Interviewer: The target is holo-[acyl-carrier-protein] synthase from a Candidatus Calescamantes bacterium: MMVKGVGIDIIRISRVEKVYSTHGERFLKRVFSDEEIRYILRSEAKFLERVASTFSAKEAVFKTIGMKRPIIFREIEIIRKPFPSVRIYGHTKDEALRKGIHQIFVSISHDGDLCITIAIAVG

The starting nanobody, numbered sequentially along its chain, is: EVQLVESGGGLVQAGGSLRLSCVASGITIDDKLHAWYRQPPGNERDWVATIFFKNEYYADSVKGRFTVSRDNAKNTLYLQMNSLEPEDTATYYCWDFLNRIWGQGTLVTVSS

Co-folded model of the target and the binder:
Amino acid sequence: MMVKGVGIDIIRISRVEKVYSTHGERFLKRVFSDEEIRYILRSEAKFLERVASTFSAKEAVFKTIGMKRPIIFREIEIIRKPFPSVRIYGHTKDEALRKGIHQIFVSISHDGDLCITIAIAVG
Amino acid sequence: EVQLVESGGGLVQAGGSLRLSCVASGITIDDKLHAWYRQPPGNERDWVATIFFKNEYYADSVKGRFTVSRDNAKNTLYLQMNSLEPEDTATYYCWDFLNRIWGQGTLVTVSS
């Protein structure tokens, strides 16, 4: 098993709040799967944090693959139960497999206004 | 002034039904993100159901028994609760995600 890529993403929850306030619910529909929405909605207090951390995790995963095409957010799904894990679909999955990536790990942390995700792709 | 007001709570026997209403003023419910939460006595507030465009999302504990809906003409969010169980006893709250506003809550008591 070899490391095929590493991605890190840092995002401010306040920036995500501004995007959500500007674009509303259509932003959430475009970015997140139904299962991700369920996770995000379980706590009103953590809503923006969960939007931000899930969004940042998708960015970190995308960076591990090194695609030249723009990210397709709904093709990268972040699953939180029982542990943070990654499912990849569609063209994003095809590209990951072509590059010898068979699994991607994520670790997600936040403190105050910052969310940080590291992703490690292995083959 | 943005305000959400819940109503329709009460005492009901297990197996019964209730319909809760949440009337909004100062904002439109429209196709925006709104949710029902509940707070059982002595416990934290739990998510119940969310309506988001044409999609409905439910907590596992209520799926198949509760239905969230809205009437845009009346600017009102609804929660239809069927097959009520004693564990459904709680104060039910309406939540607007964009404005981050709660209603005052309506108490539902389910007796055995």
């Amino acid at each position: 098993m070899m490391v095929k890529g590493v991605g890190i993403d840092i995002i401010r929850i306040s920036r995500v709040e501004k995007v959500y306030s500007t674009h509303g619910e259509r932003f959430l529909k475009r970015v997140f799967s139904d299962e991700e929405i369920r996770y995000i909605l379980r706590s009103e207090a953590k809503f923006l944090e969960r939007v931000a951390s899930t969004f940042s995790a998708k960015e970190a995963v995308f960076k591990t693959i090194g695609m030249k095409r723009p990210i397709i957010f709904r093709e990268i799904e972040i699953i939180r139960k029982p542990f943070p894990s990654v499912r990849i679909y569609g063209h994003t999955k095809d590209e990951a497999l072509r590059k010898g990536i068979h699994q991607i790990f994520v670790s997600i942390s936040h403190d105050g206004d910052l969310c940080i995700t590291i992703a490690i792709a292995v083959g | 002034e943005v305000q959400l007001v819940e109503s329709g709570g009460g005492l009901v026997q297990a197996g019964g039904s209730l319909r809760l209403s949440c009337v909004a003023s100062g904002i439109t419910i429209d196709d925006k993100l709104h949710a029902w939460y509940r707070q059982p006595p002595g416990n934290e507030r739990d998510w119940v159901a969310t309506i988001f465009f044409k999609n409905e999302y439910y907590a596992d504990s209520v799926k198949g028994r509760f239905t969230v809906s809205r009437d845009n003409a009346k600017n009102t969010l609804y929660l239809q609760m069927n097959s009520l169980e004693p564990e459904d006893t709680a104060t039910y709250y309406c939540w607007d995600f964009l404005n981050r506003i709660w209603g005052q809550g309506t108490l539902v008591t389910v007796s055995s």

Designer: None of these binders has been made or tested, so all structures and binding effects are predictions.

Interviewer: The first round pairs F52->M in the binder's CDR2 loop with F97->Y in CDR3. What happens?

Designer: The modelled interaction gets much stronger, and this becomes the parent sequence. Flexible M52 keeps the contacts with target E25, L28 and K29 and also reaches I37. Y97 still rests against target L41 and F47, adding a hydrogen bond to the L41 backbone. Either substitution could be responsible.

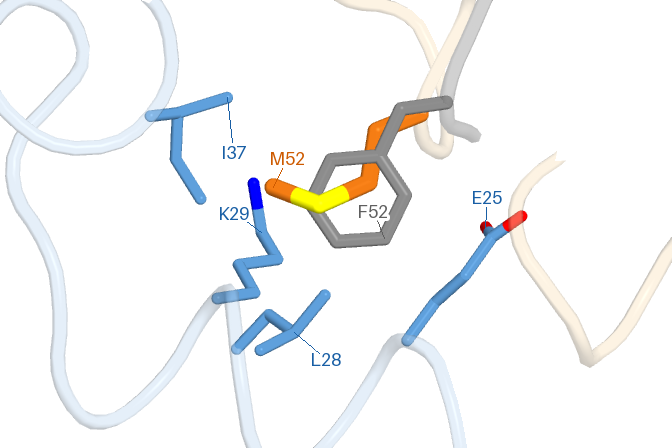
F52->M beside target E25, L28, K29 and I37, with the old side chain gray, the new one orange and target residues blue. The close-ups each come from a single predicted structure, whose polar contacts are dashed; the description keeps to bonds found in a majority of the models.

Interviewer: What about N55->S in CDR2?

Designer: It is predicted to be damaging. The shorter serine hydrogen-bonds to target K29 instead of D34, and CDR1 contacts rearrange, with binder K32 leaving target Y20 and S21.

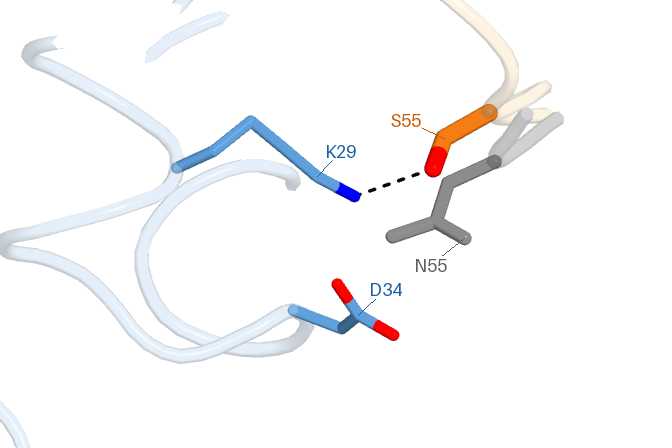
N55->S with target K29 and D34.

Interviewer: And T50->L and F53->Y in CDR2, with L98->I in CDR3?

Designer: That variant is far less likely to bind, by the model, and has no reliable pose. In the parent sequence, T50 touches target L41, F53 touches target E25, R26 and K29, and L98 touches target Y20 and S21. Any of these fits might be disturbed.

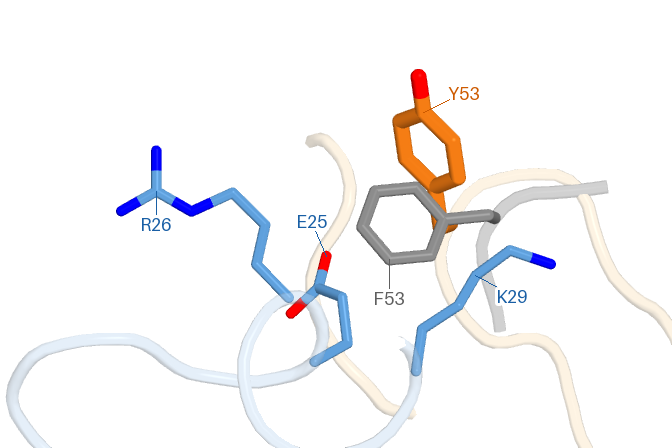
F53->Y with target E25, R26 and K29.

Interviewer: How do L33->I in CDR1 and Y58->W in CDR2 fare?

Designer: The modelled interaction gets much weaker, leaving the binder's placement uncertain. Binder L33 lies against target E25, L28 and F47, while binder Y58 has no stable contact. Isoleucine's branching near the backbone may fit badly, but the bulky tryptophan could also matter.

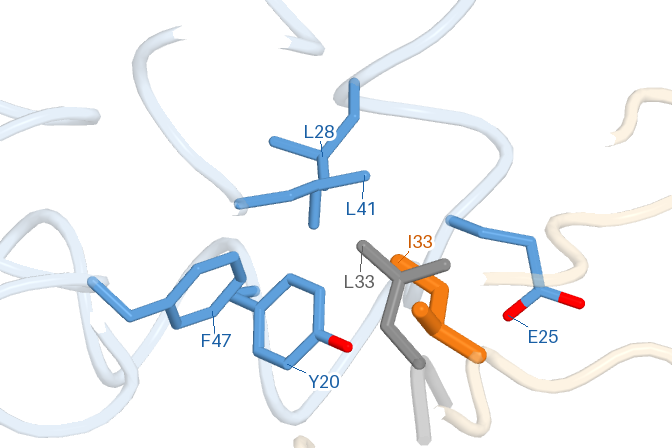
L33->I with target Y20, E25, L28, L41 and F47.

Interviewer: What comes of M52->L and N55->T, plus R100->K in CDR3?

Designer: They are predicted to be tolerated, without gain, so the parent sequence stays. L52 keeps target E25 and I37 but loses L28 and K29. T55 bonds to target K29 instead of D34, and K100, like the arginine, only grazes target L48.

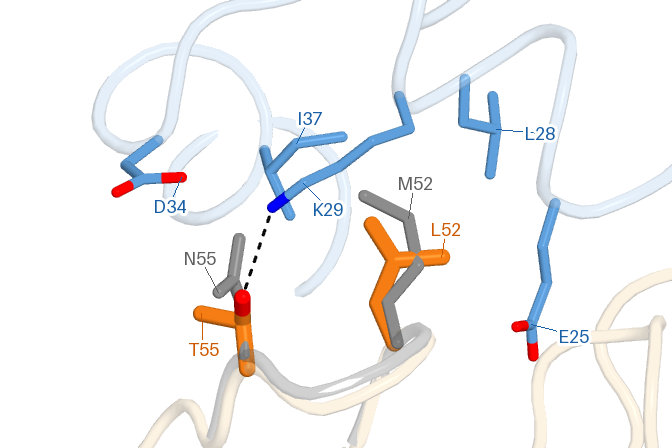
M52->L and N55->T with target E25, L28, K29, D34 and I37.

Interviewer: And an aromatic ring, with N55->F?

Designer: The modelled interaction gets weaker. Phenylalanine leans on target K29 but cannot keep the hydrogen bond to D34. CDR1 contacts shift as they do with serine, suggesting a shared cost.

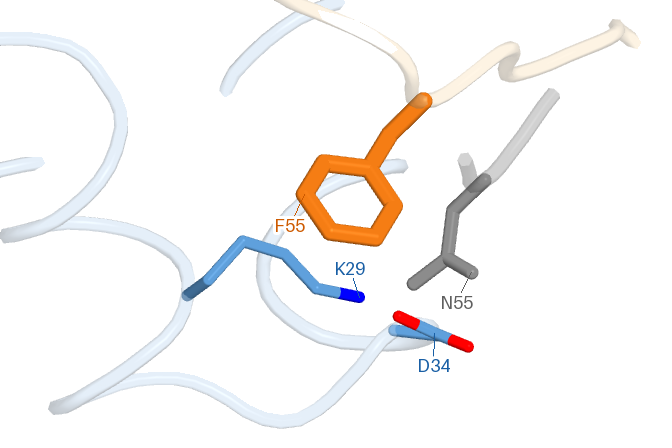
N55->F with target K29 and D34.

Interviewer: What does Y97->G do?

Designer: It is predicted to be tolerated, though it is not carried forward. The ring's contacts with target L41 and F47 disappear, but the glycine backbone bonds to target Y20, and binder W95 meets target F47, which may compensate.

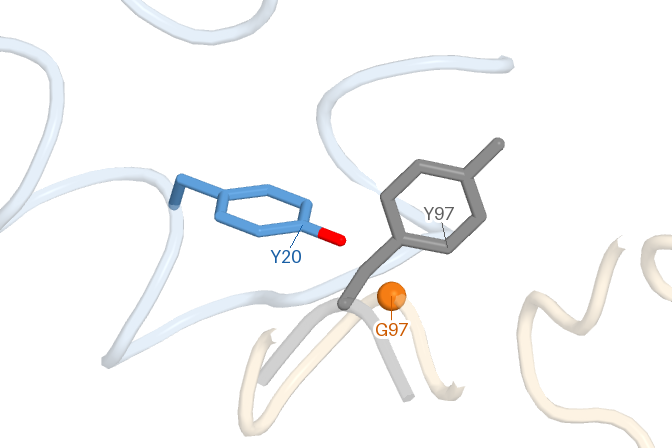
Y97->G near target Y20, with the old binder laid onto the new pose.

Interviewer: What is the effect of M52->R, F53->R and Y57->S, all in CDR2?

Designer: They are predicted to be highly damaging, and no trustworthy pose results. Two arginines bring positive charge near target R26 and K29, where they may be repelled. Serine also lacks the ring that binder Y57 lays against target D34, I37 and L41, so no single substitution can be blamed.

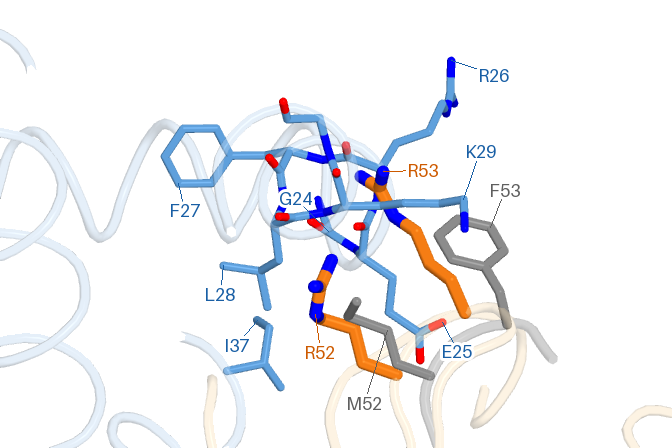
M52->R and F53->R laid onto the earlier pose, with target E25, R26, L28, K29, R30 and I37.

Interviewer: How about K54->T in CDR2?

Designer: It is predicted to be advantageous and joins the parent sequence. Neither residue contacts the target consistently, so contacts don't explain it. Removing a positive charge near target K29 might help.

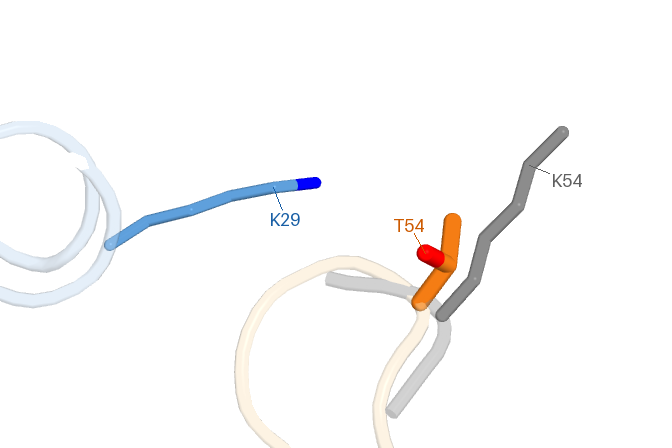
K54->T with target K29.

Interviewer: What follows from N55->S with L98->D?

Designer: The pair makes binding less likely, by the model. S55 replaces a glancing contact with target D34 with hydrogen bonds to E25 and K29. D98 trades packing against target Y20 and S21 for a hydrogen bond to Y20. The new bonds may not repay the lost packing and the contacts that binder D31 and K32 give up.

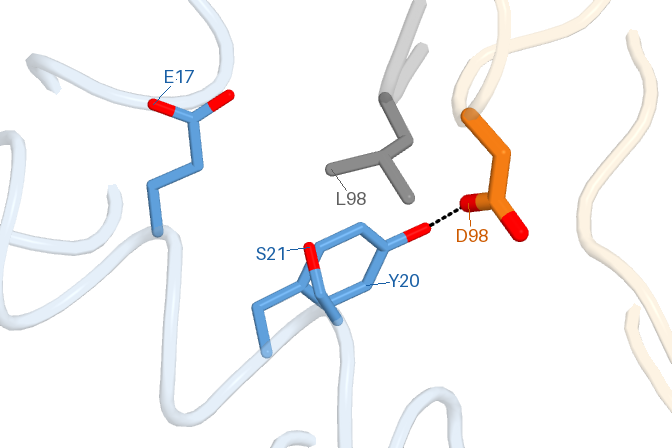
L98->D with target E17, Y20 and S21.

Interviewer: And T28->S in CDR1 with F53->P?

Designer: The modelled interaction weakens. Binder position 28 makes no lasting contact either way. Proline touches target E25 but loses phenylalanine's backbone hydrogen bond to it, along with the packing against K29.

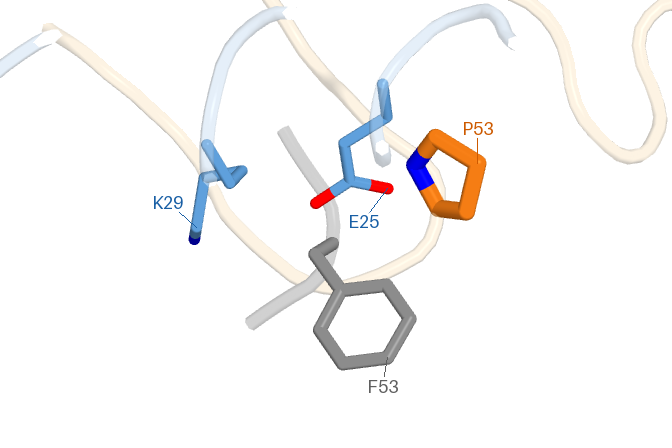
F53->P with target E25 and K29.

Interviewer: What about R100->K alone?

Designer: Binding is about as likely as before, by the model, and the parent sequence stands. Arginine only brushes target L48, and lysine keeps the charge without a regular contact, so little seems at stake.

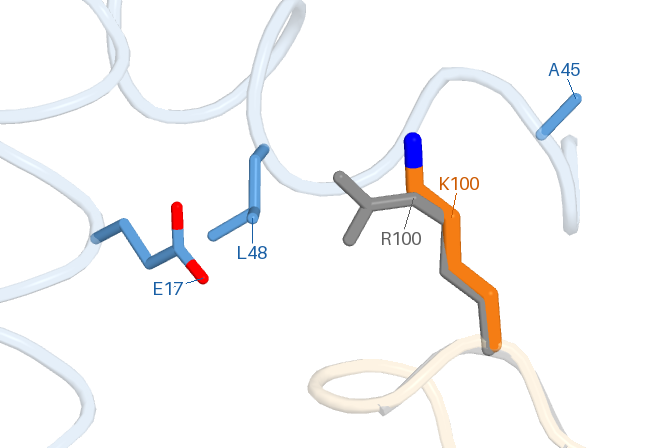
R100->K with target E17, A45 and L48.

Interviewer: And F53->P alone?

Designer: It is predicted to be damaging. Proline has no backbone NH to donate, and the bond to target E25 goes again, as does the K29 contact. Binder T54 gains bonds to target E25, apparently without making up the difference.

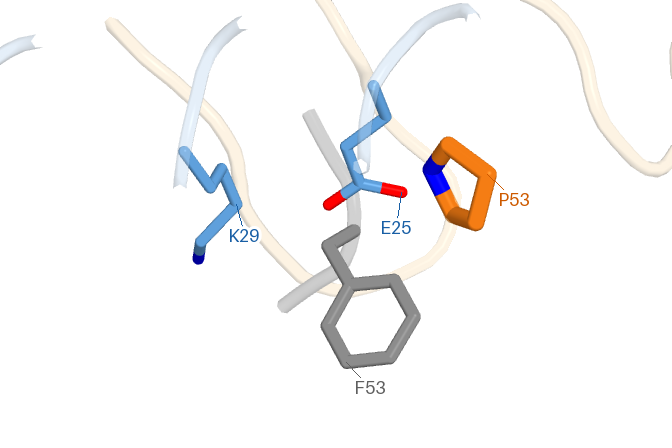
F53->P beside target E25 and K29.

Interviewer: How do M52->K and L98->F turn out?

Designer: The modelled interaction gets far weaker, with no dependable pose. Lysine puts a charge where methionine meets hydrophobic target L28 and I37, while phenylalanine might crowd target Y20 and S21. Their effects can't be separated.

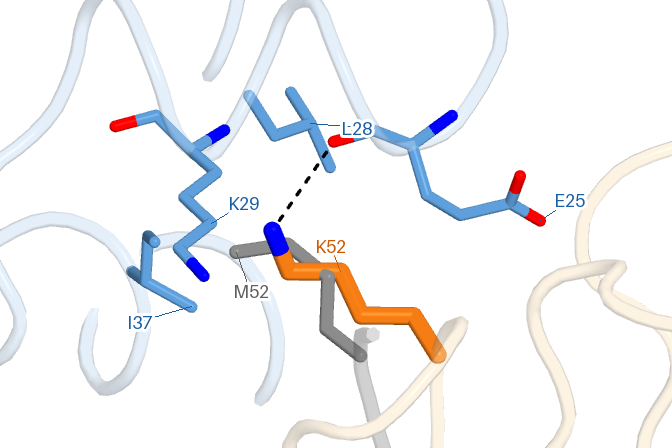
M52->K with target E25, L28, K29 and I37.

Interviewer: What about Y57->F in CDR2 with Y97->H?

Designer: Together they are predicted to be severely damaging, and the binder cannot be placed with confidence. F57 lacks the hydroxyl that bonds to target D34, and H97 offers target L41 and F47 a smaller, more polar ring. Glycine's earlier tolerance at 97 casts suspicion on F57, without proving it responsible.

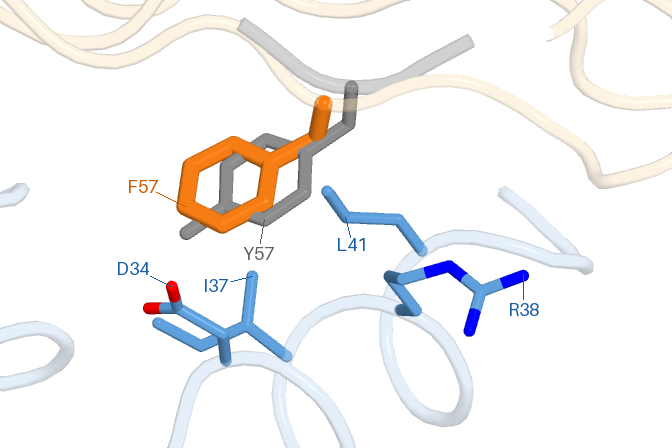
Y57->F with target D34, I37, R38 and L41.

Interviewer: And D31->E in CDR1, with Y57->R and R100->Q?

Designer: By the model, binding is much less likely, and no convincing pose emerges. Binder D31 holds target E25 through its backbone, and binder R100 is peripheral. Replacing Y57 with a positive charge beside target R38 may contribute, though this round does not isolate it.

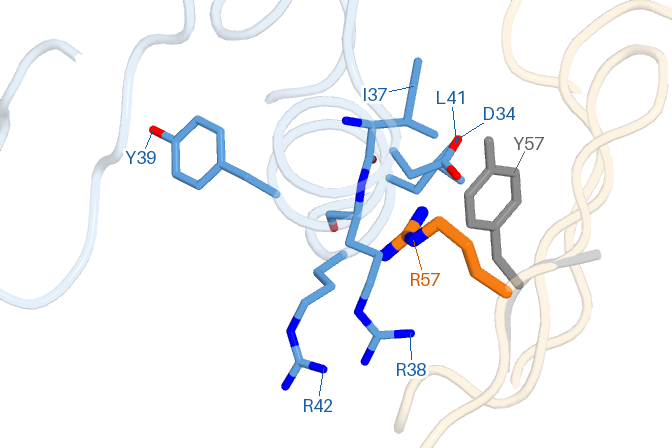
Y57->R laid onto the earlier pose, with target D34, I37, R38, L41 and R42.

Interviewer: What happens with F53->P, N55->S and L98->D together?

Designer: The modelled interaction gets stronger, and all three enter the parent sequence. P53 rests on target E25, S55 bonds to target E25 and K29, and D98 bonds to target Y20. Binder T54 and M52 gain contacts with target E25 and L41 respectively, while binder D31 and K32 lose theirs. Similar contacts appear with the proline alone or the other pair alone, both predicted to be damaging, so they don't explain the reversal. Perhaps proline favors a loop shape that suits serine.

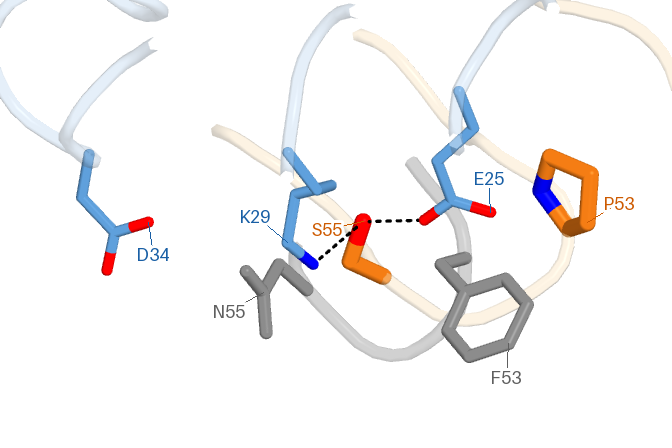
F53->P and N55->S with target E25, K29 and D34.

Interviewer: And D30->K with D31->N in CDR1?

Designer: They are predicted to be tolerated, but are not kept. Neither position now has a stable target contact, before or after substitution, which may be why charge matters little there.

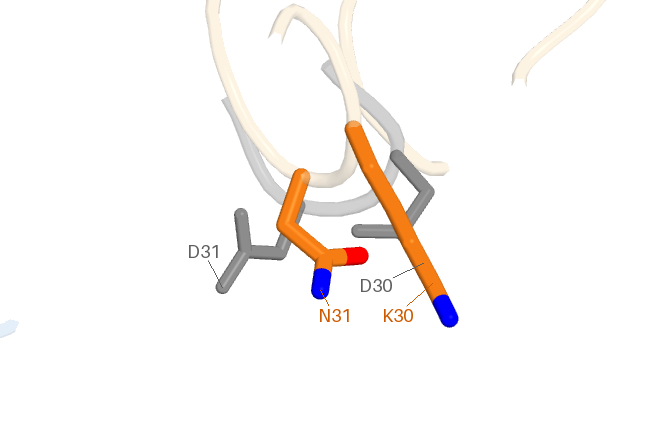
D30->K and D31->N, with no target residue close enough to draw.

Interviewer: Which design comes out best, and what does this target want?

Designer: The best carries F52->M, F53->P, K54->T, N55->S, F97->Y and L98->D. Its modelled interaction is much stronger than at the start, with a confidently predicted interface: EVQLVESGGGLVQAGGSLRLSCVASGITIDDKLHAWYRQPPGNERDWVATIMPTSEYYADSVKGRFTVSRDNAKNTLYLQMNSLEPEDTATYYCWDYDNRIWGQGTLVTVSS

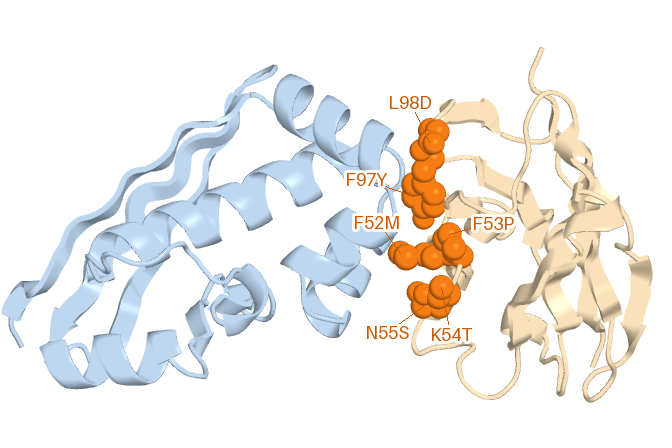
The final complex, target pale blue and binder pale orange, with side chains that differ from the start as orange spheres.

Designer: The predictions favor covering target L41 and F47 with mostly hydrophobic or aromatic side chains, here binder L33, W47, T50, M52, Y57 and Y97, although the ring at 97 appears dispensable. Binder Y37, W95 and W102 lie against target E44. Around this patch, the predictions favor hydrogen bonds from Y57 to target D34, T54 and S55 to target E25, S55 to target K29, and D98 to target Y20.

They also favor keeping binder position 52 hydrophobic and 57 as tyrosine, and taking P53, S55 and D98 as a set. Positive charges at 52 or 57 look best avoided, though that evidence comes only from combined substitutions.